Tuning a nanobody against a core-binding domain

A helical surface that mixes aromatic rings, amides and charges of both signs poses an awkward problem: a binder has to cover the greasy parts while giving any buried polar group a substitute for the water it loses. The surface here belonged to a core-binding (CB) domain-containing protein from Oscillospiraceae, and the binder was a 115-residue nanobody. All structures and shifts in binding described here were computed, not measured.

Target sequence: MEELFKEWLANHTTLSANSVYKYSRAIVSISNDMISEKVLSASLYTITSSGDLTPLIKEIYSNASFMQKDKRGNKMYSNALNHYYDFLKER

Starting nanobody: QVQLQESGGGLVQAGGSLRLSCAVSGIIVSRNNMYWYRQAPGKQRELVAIIIRGGLTVYADSAKGRFTISRDNTKNTVYLQMDNLKPEDTAVYYCNAGIDGEDYWGQGTQVTVSS

In silico complex, binder last:
């Protein structure tokens, strides 16, 4: 899924190559943190539909550790989630 | 240019209600995460509520059950309905969006809750 997401970002957005890489890796970082927090059981890259992603997004945003991480990252992680949602919805 | 302009603040008695508005231009509110923050005197700015693109809503613990974030896509406007207000809700309330490295803030609207 990560390679498909990177290809989709490069072809459907005006993001730079560096931003495409950063967002694709941000999904890994969110996944690892949320597995450690017991919010997720597996990487978000195992989610293949936007309908399955939606309830997980709500749980992620309800996690204080995620919200602190996203604040420190100037919303990079929440923007990555929005791009991943669009990717799943449009694939 | 992106502009966010808050309105609807004011003085209200404890237990009362206010509805804040954020008029947005330059971005589409339904395509972005939109935020309300607040800052009380001497405190750090804190998150109050988020409306995620797609319409999901998230609230800080202090706001749950009392505040409701919503949007009107035809007016490109975000709202914060604040009910059962308490003196500790006294703050400047800010509308915010952060999009792919750009961070946009309104000027804020003062909310004052008297006991």
């Amino acid at each position: 899924m990560e390679e498909l997401f990177k290809e989709w970002l490069a072809n459907h957005t005006t993001l730079s190559a560096n931003s495409v890489y950063k967002y694709s890796r941000a999904i890994v970082s969110i996944s690892n943190d949320m597995i450690s927090e017991k919010v997720l059981s597996a990487s978000l890259y195992t989610i293949t539909s936007s309908g399955d992603l939606t309830p997980l997004i709500k749980e992620i945003y309800s996690n204080a550790s995620f919200m602190q991480k996203d604040k420190r990252g100037n919303k990079m992680y929440s923007n990555a989630l929005n791009h991943y949602y669009d990717f799943l919805k449009e694939r | 240019q992106v502009q966010l302009q808050e309105s609807g603040g004011g003085l209200v008695q404890a237990g009362g209600s206010l509805r804040l508005s954020c008029a947005v231009s330059g971005i589409i509110v339904s395509r972005n995460n939109m935020y309300w923050y607040r800052q009380a005197p001497g405190k750090q700015r804190e998150l109050v509520a988020i409306i995620i693109r797609g319409g999901l809503t998230v609230y800080a613990d202090s706001a749950k059950g009392r505040f409701t974030i919503s949007r009107d896509n035809t007016k490109n406007t975000v709202y914060l309905q604040m009910d059962n207000l308490k003196p500790e809700d006294t703050a400047v309330y800010y509308c915010n969006a952060g999009i792919d490295g750009e961070d946009y803030w309104g000027q804020g609207t003062q909310v004052t809750v008297s006991s």

Numbering runs sequentially along each chain and follows no antibody scheme. Every change was made in the nanobody, and each mutant was built on and compared with the current lead, initially the starting design.

I52T altered a CDR2 isoleucine that rested against the target's Tyr61. The predicted binding outlook was negative. Threonine made no lasting contact, probably because a smaller, partly polar side chain offered the ring too little hydrophobic surface.

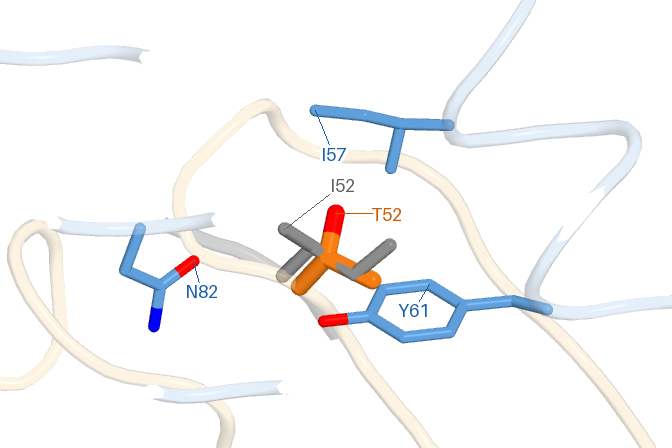
I52T near target Ile57, Tyr61 and Asn82, with the old side chain gray, the new one orange and target residues blue. Here and below, any dashes link polar atoms that lie close in one sampled model; the description keeps to bonds found in a majority of the models.

D100K reversed the charge of a CDR3 aspartate that lay against target Leu15 and Tyr23 and hydrogen-bonded to Tyr23 and His83. With lysine swapped in, the nanobody ended up a far weaker binder in the prediction. No reliable arrangement of the complex emerged, but a long cation that cannot accept hydrogen bonds was plausibly a poor substitute.

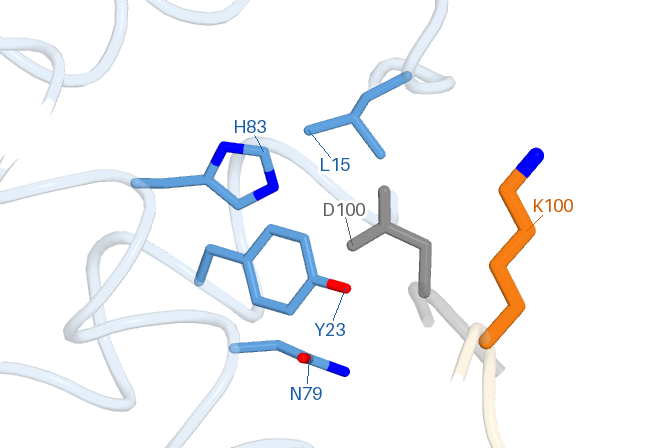
D100K beside target Leu15, Tyr23, Asn79 and His83.

Y35F removed the hydroxyl from a CDR1 tyrosine that leaned on target Lys75 and hydrogen-bonded to Ser78. Edited this way, the nanobody was expected to bind less strongly. The ring still met Lys75, but the Ser78 bond vanished and binder Asp100 stopped packing against target Tyr23, suggesting that the hydroxyl helped seat the interface.

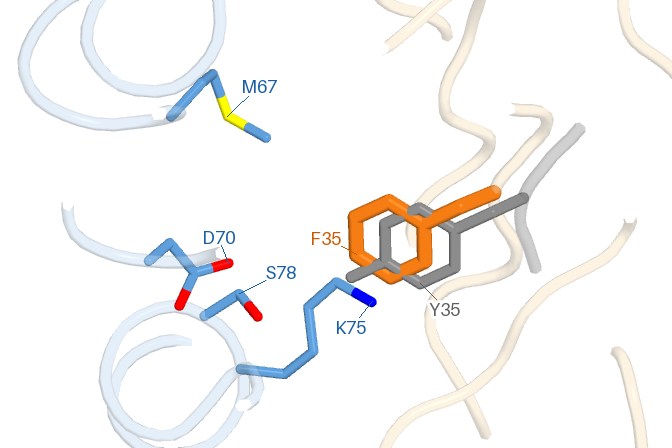
Y35F with target Met67, Asp70, Lys75 and Ser78.

Y35Q+D100V replaced both that tyrosine and the aspartate facing target Leu15, Tyr23 and His83. The computed takeaway was that binding deteriorated. Gln35 only grazed target Lys75, while Val100 met Tyr23 and Asn79. The nanobody shifted, bringing its framework against target Met67, Lys71 and Lys75 but giving up contacts with Tyr61 and Asn82. Lost polar anchoring may have let it slide, though neither change could be blamed alone.

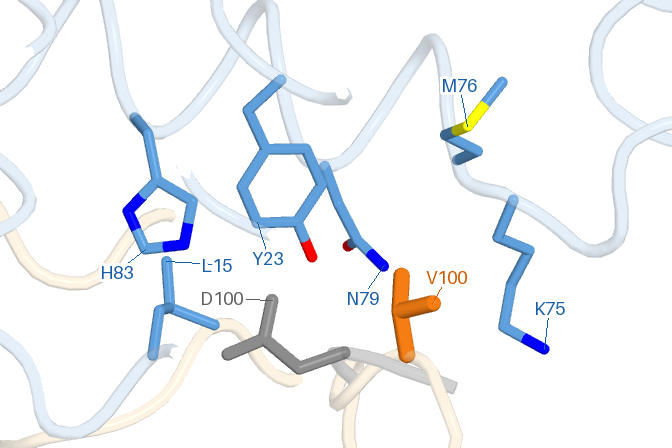
D100V, from Y35Q+D100V, near target Leu15, Tyr23, Asn79 and His83.

Y35R put a positive charge where the tyrosine met target Lys75 and Ser78. Predicted binding strength seemed far lower than for the current lead. The nanobody could not be placed with confidence, so repulsion from Lys75 was only a reasonable guess.

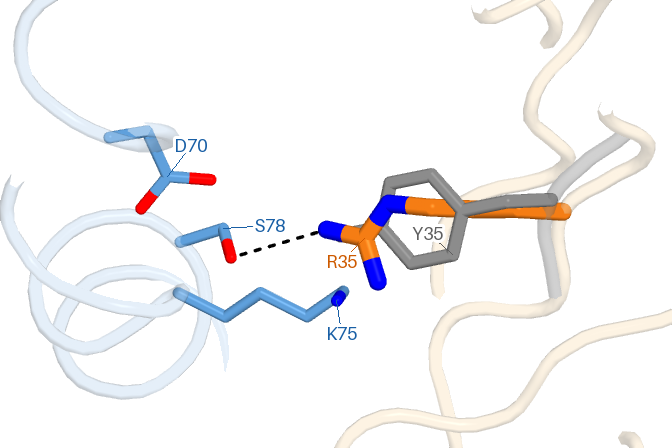
Y35R beside target Asp70, Lys75 and Ser78.

D103M exchanged the CDR3 aspartate that formed a salt bridge with target Lys75 for methionine. The modelled outlook was strongly negative. No dependable complex resulted, presumably because a neutral side chain could not balance the lysine's charge.

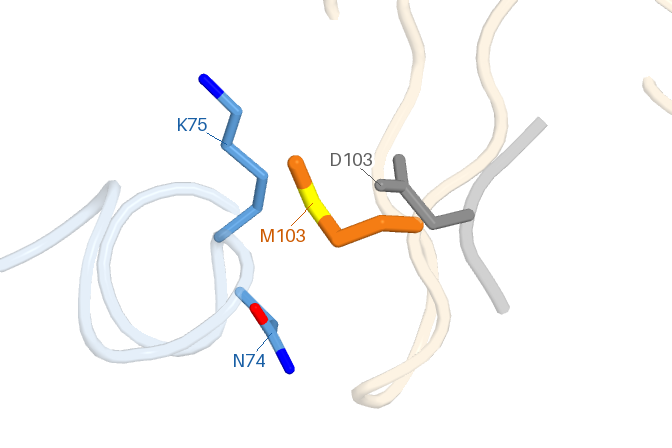
D103M near target Asn74 and Lys75.

D100E lengthened the acid facing target Leu15, Tyr23 and His83 by one carbon. The swap left a weaker predicted binder. Glu100 kept only the Leu15 contact, and the nanobody moved, its Ile52 leaving target Tyr61 for Asn82 and Tyr85. The position apparently needed the carboxylate at a particular reach, and matching the charge was not enough.

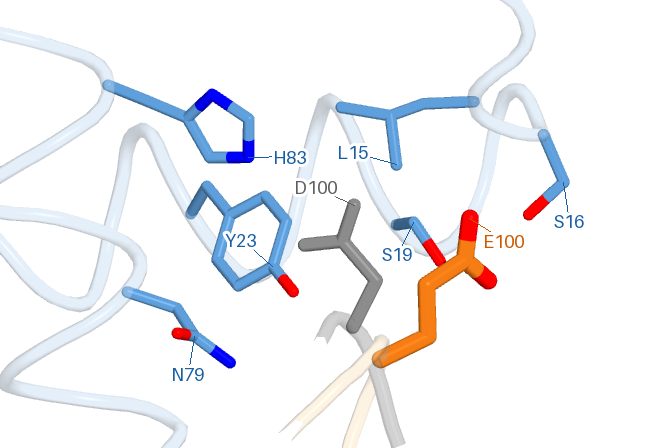
D100E among target Leu15, Ser16, Ser19, Tyr23 and His83.

I52L moved the branch point of the side chain touching target Tyr61. With this change, the nanobody was expected to bind about as strongly as before. Leucine also rested on the ring, suggesting that nonpolar character mattered more than exact shape. The starting design remained the current lead.

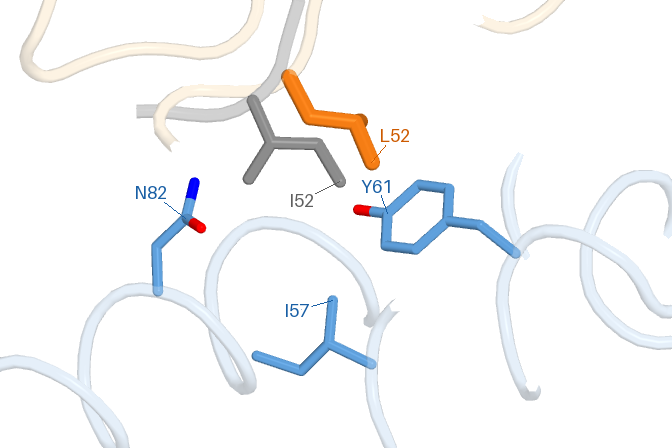
I52L with target Ile57, Tyr61 and Asn82.

R53N replaced a CDR2 arginine that lay against target Asn82 and formed a salt bridge with Asp86. The takeaway was a large predicted improvement, and this mutant became the current lead. Asn53 hydrogen-bonded to both residues and nestled against Asn82 and Tyr85. The backbone of binder Arg31 also bonded to target Asn82, and binder Ile52 reached target Ile57. A compact amide may have let the loops settle closer, which can outweigh a salt bridge made by a long, flexible side chain.

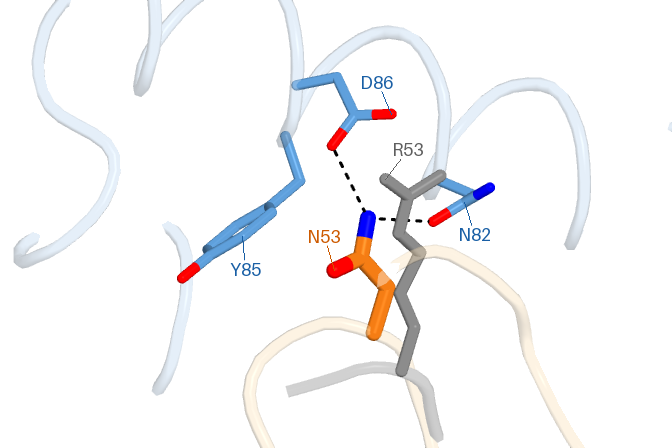
R53N beside target Asn82, Tyr85 and Asp86.

R31K altered the CDR1 arginine that, besides its backbone bond to target Asn82, paired with target Glu90. Computed binding seemed weaker than for the current lead. Lysine held no persistent contact, perhaps because it lacked the reach and broad hydrogen-bonding edge of arginine.

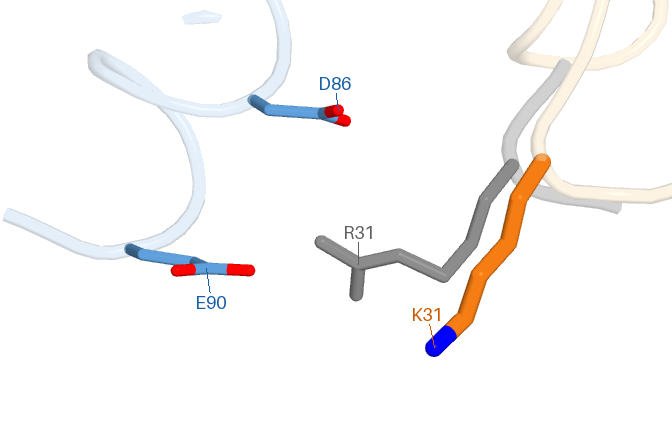
R31K near target Asp86 and Glu90.

L56F introduced a ring in place of a CDR2 leucine touching target Thr54, Ile57 and Lys58. The predicted outlook was neutral, and leucine stayed. Phenylalanine touched only Lys58, where its broad face may have made up for the contacts it lost.

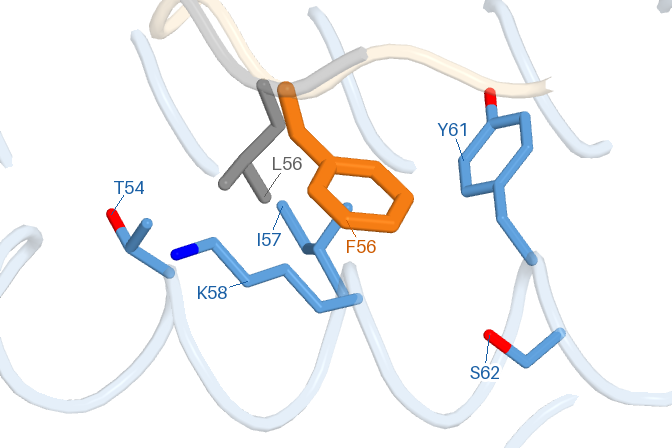
L56F with target Thr54, Ile57, Lys58 and Tyr61.

N33M+G101Y changed a CDR1 asparagine that hydrogen-bonded to target Tyr61 and a CDR3 glycine with no regular partner. With both swapped in, the nanobody ended up a much weaker predicted binder. Met33 met target Ser78, Asn79 and Asn82, and Tyr101 met target Tyr23 and Met76. However, binder Arg31 lost its links to Asn82 and Glu90, and binder Gly98 its backbone bond to target Asn79. Added bulk at either position may have pried these polar pairs apart.

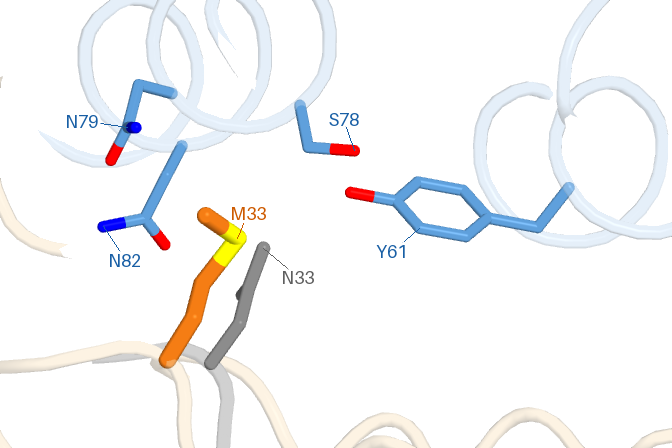
N33M, from N33M+G101Y, among target Tyr61, Ser78, Asn79 and Asn82.

G54T gave a side chain to a CDR2 glycine that only brushed target Tyr85. So edited, the nanobody was predicted to bind more strongly, and it became the current lead, carrying R53N+G54T. The new threonine sat against Tyr85, probably filling spare room. Binder Asn33 gained a bond to target Asn82 and binder Leu56 reached Tyr61, although binder Ile50, Ile52 and Asn53 drew away from target Tyr61, Ile57 and Tyr85, respectively.

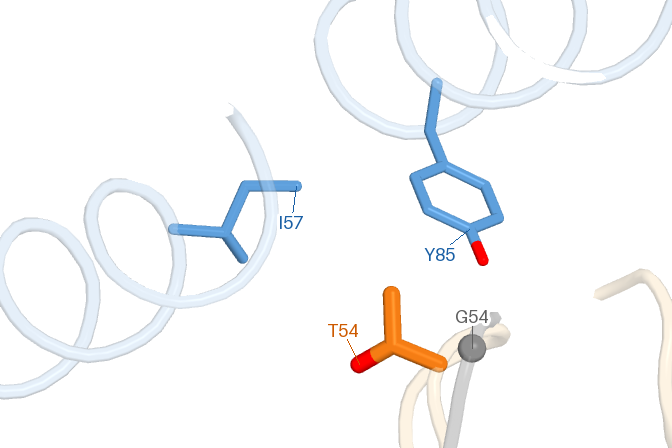
G54T beside target Ile57 and Tyr85.

L56R+D103E replaced the leucine lying on target Lys58 and Tyr61 and lengthened the acid paired with target Lys75. Modelled binding strength seemed far below that of the current lead. There was no trustworthy structure to inspect. Arginine might have repelled Lys58, glutamate might have misplaced the salt bridge, or both.

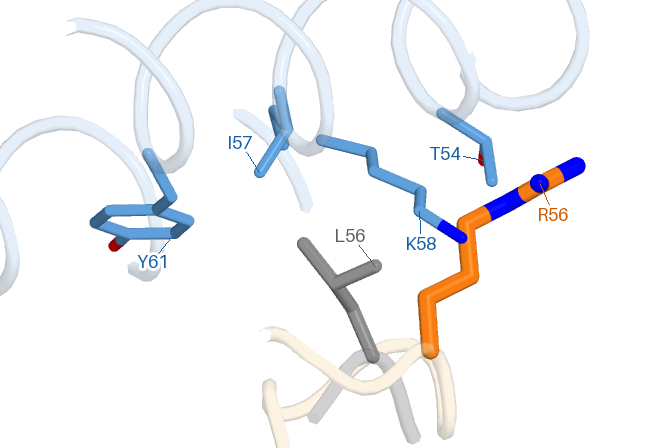
L56R, from L56R+D103E, near target Thr54, Ile57, Lys58 and Tyr61.

Y35R+L56N changed the tyrosine contacting target Lys75 and Ser78 along with the leucine contacting Lys58 and Tyr61. The computed outlook was sharply negative. Arg35 kept the tyrosine's partners and added a salt bridge to target Asp70, but its charge sat close to that of Lys75. Asn56 touched Lys58 and bonded to the backbone of target Thr54. Repulsion, reduced cover for Tyr61 or both may have outweighed these and other new CDR2 contacts.

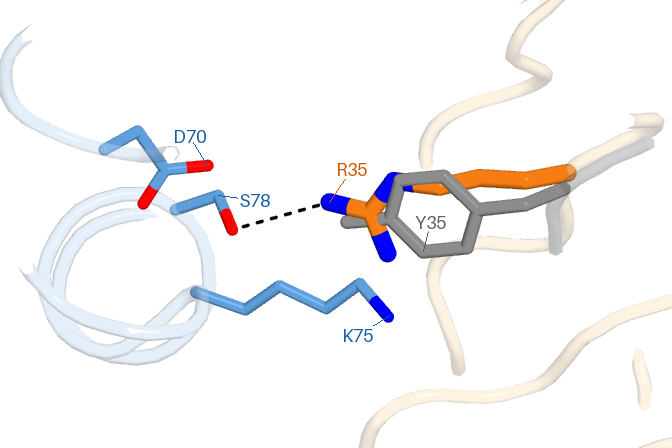
Y35R, from Y35R+L56N, with target Asp70, Lys75 and Ser78.

E102D shortened a CDR3 glutamate that had no stable contact with the target. The takeaway was that predicted binding held steady, and the change was not kept. Aspartate found no partner either, as might be expected for a position outside the interface.

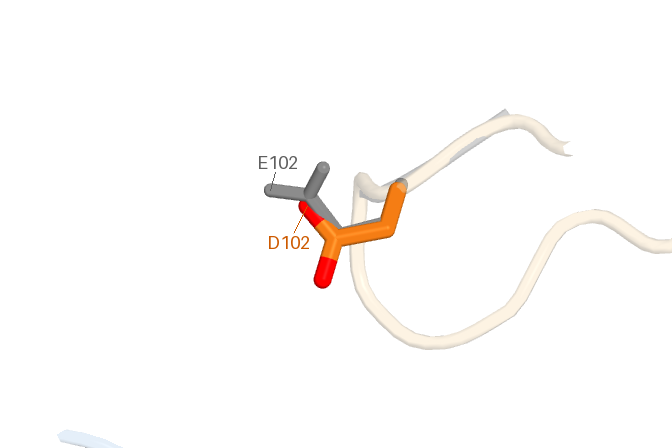
E102D, with no target residue near enough to draw.

V29I+I52V enlarged a CDR1 valine with no lasting target contact and trimmed the isoleucine on target Tyr61. Swapping in the pair gave a stronger predicted binder, which became the current lead. Ile29 still had no partner and Val52 stayed on Tyr61, while binder Arg31 and Asn53 lost their hydrogen bonds to target Asn82. The contacts did not explain the gain, and neither change could be credited separately.

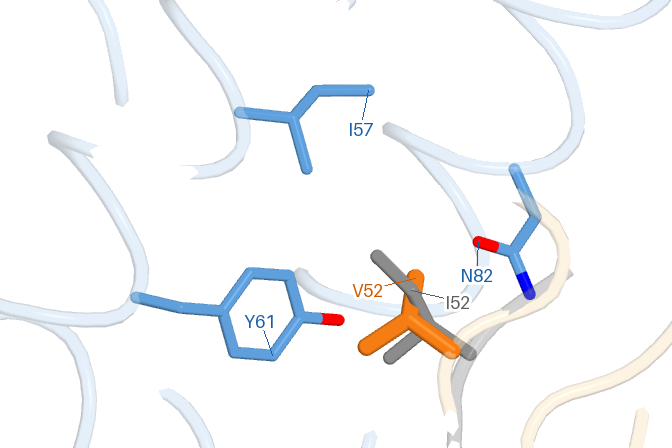
I52V, from V29I+I52V, beside target Ile57, Tyr61 and Asn82.

Y35H put a smaller, more polar ring in place of the tyrosine, which by then contacted only target Lys75. With this change, the nanobody was expected to bind far less strongly. Histidine still touched Lys75, so the contacts left the drop unexplained, though tyrosine's larger, electron-rich face may have suited the lysine better.

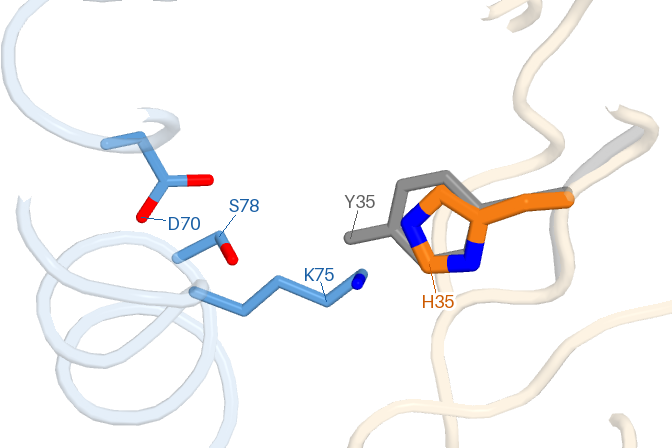
Y35H near target Asp70, Lys75 and Ser78.

A97Q extended a CDR3 alanine that just skimmed target Lys75. Predicted binding seemed weaker than for the current lead. Glutamine found no steady partner, even as binder Arg31 and Asn53 regained bonds to target Asn82 and binder Tyr35 to Ser78. The contacts offered no clear cause, but the bulk may have disturbed the base of the loop.

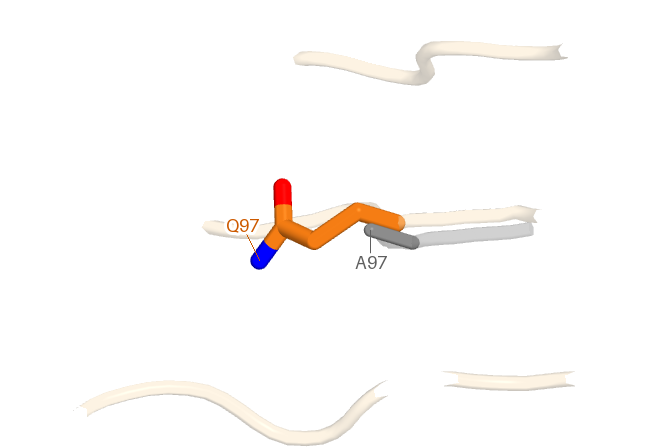
A97Q, with no target residue within drawing range.

The best design overall was V29I+I52V+R53N+G54T, which had a confidently modelled interface and far better predicted binding than the start.

Final nanobody: QVQLQESGGGLVQAGGSLRLSCAVSGIIISRNNMYWYRQAPGKQRELVAIIVNTGLTVYADSAKGRFTISRDNTKNTVYLQMDNLKPEDTAVYYCNAGIDGEDYWGQGTQVTVSS

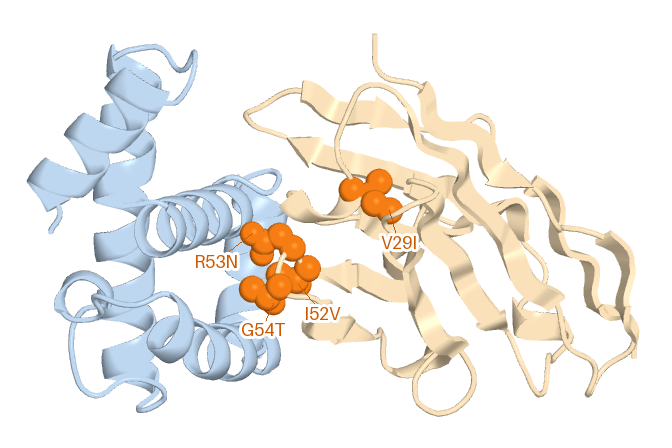
The final complex, with the target pale blue, the binder pale orange and side chains that differ from the start as orange spheres.

The predictions favored a binder that surrounded target Lys75 with a tyrosine at 35, a hydrogen-bonding asparagine at 96 and an aspartate at 103. They also favored a short acid at binder position 100, facing target Leu15, Tyr23 and His83, and an arginine at 31, which finally paired with target Asp86 and Glu90. Binder Asn33 bonded to target Tyr61 and Asn82, and the backbone of binder Gly98 to Asn79, though neither role was tested in isolation.

In CDR2, the favored design covered target Tyr61 with nonpolar side chains at 52, 56 and 58. It set a compact asparagine at 53 against target Asn82 and a threonine at 54 against Tyr85, the changes that each improved predicted binding unaccompanied.

The predictions argued against positive charge at binder positions 35 or 100, a polar residue at 52, loss of the acid at 103 and a longer side chain at 97. Even conservative replacements of Arg31, Tyr35 and Asp100 fared worse, suggesting that this target asked for the reach and shape of those side chains as well as their general chemistry.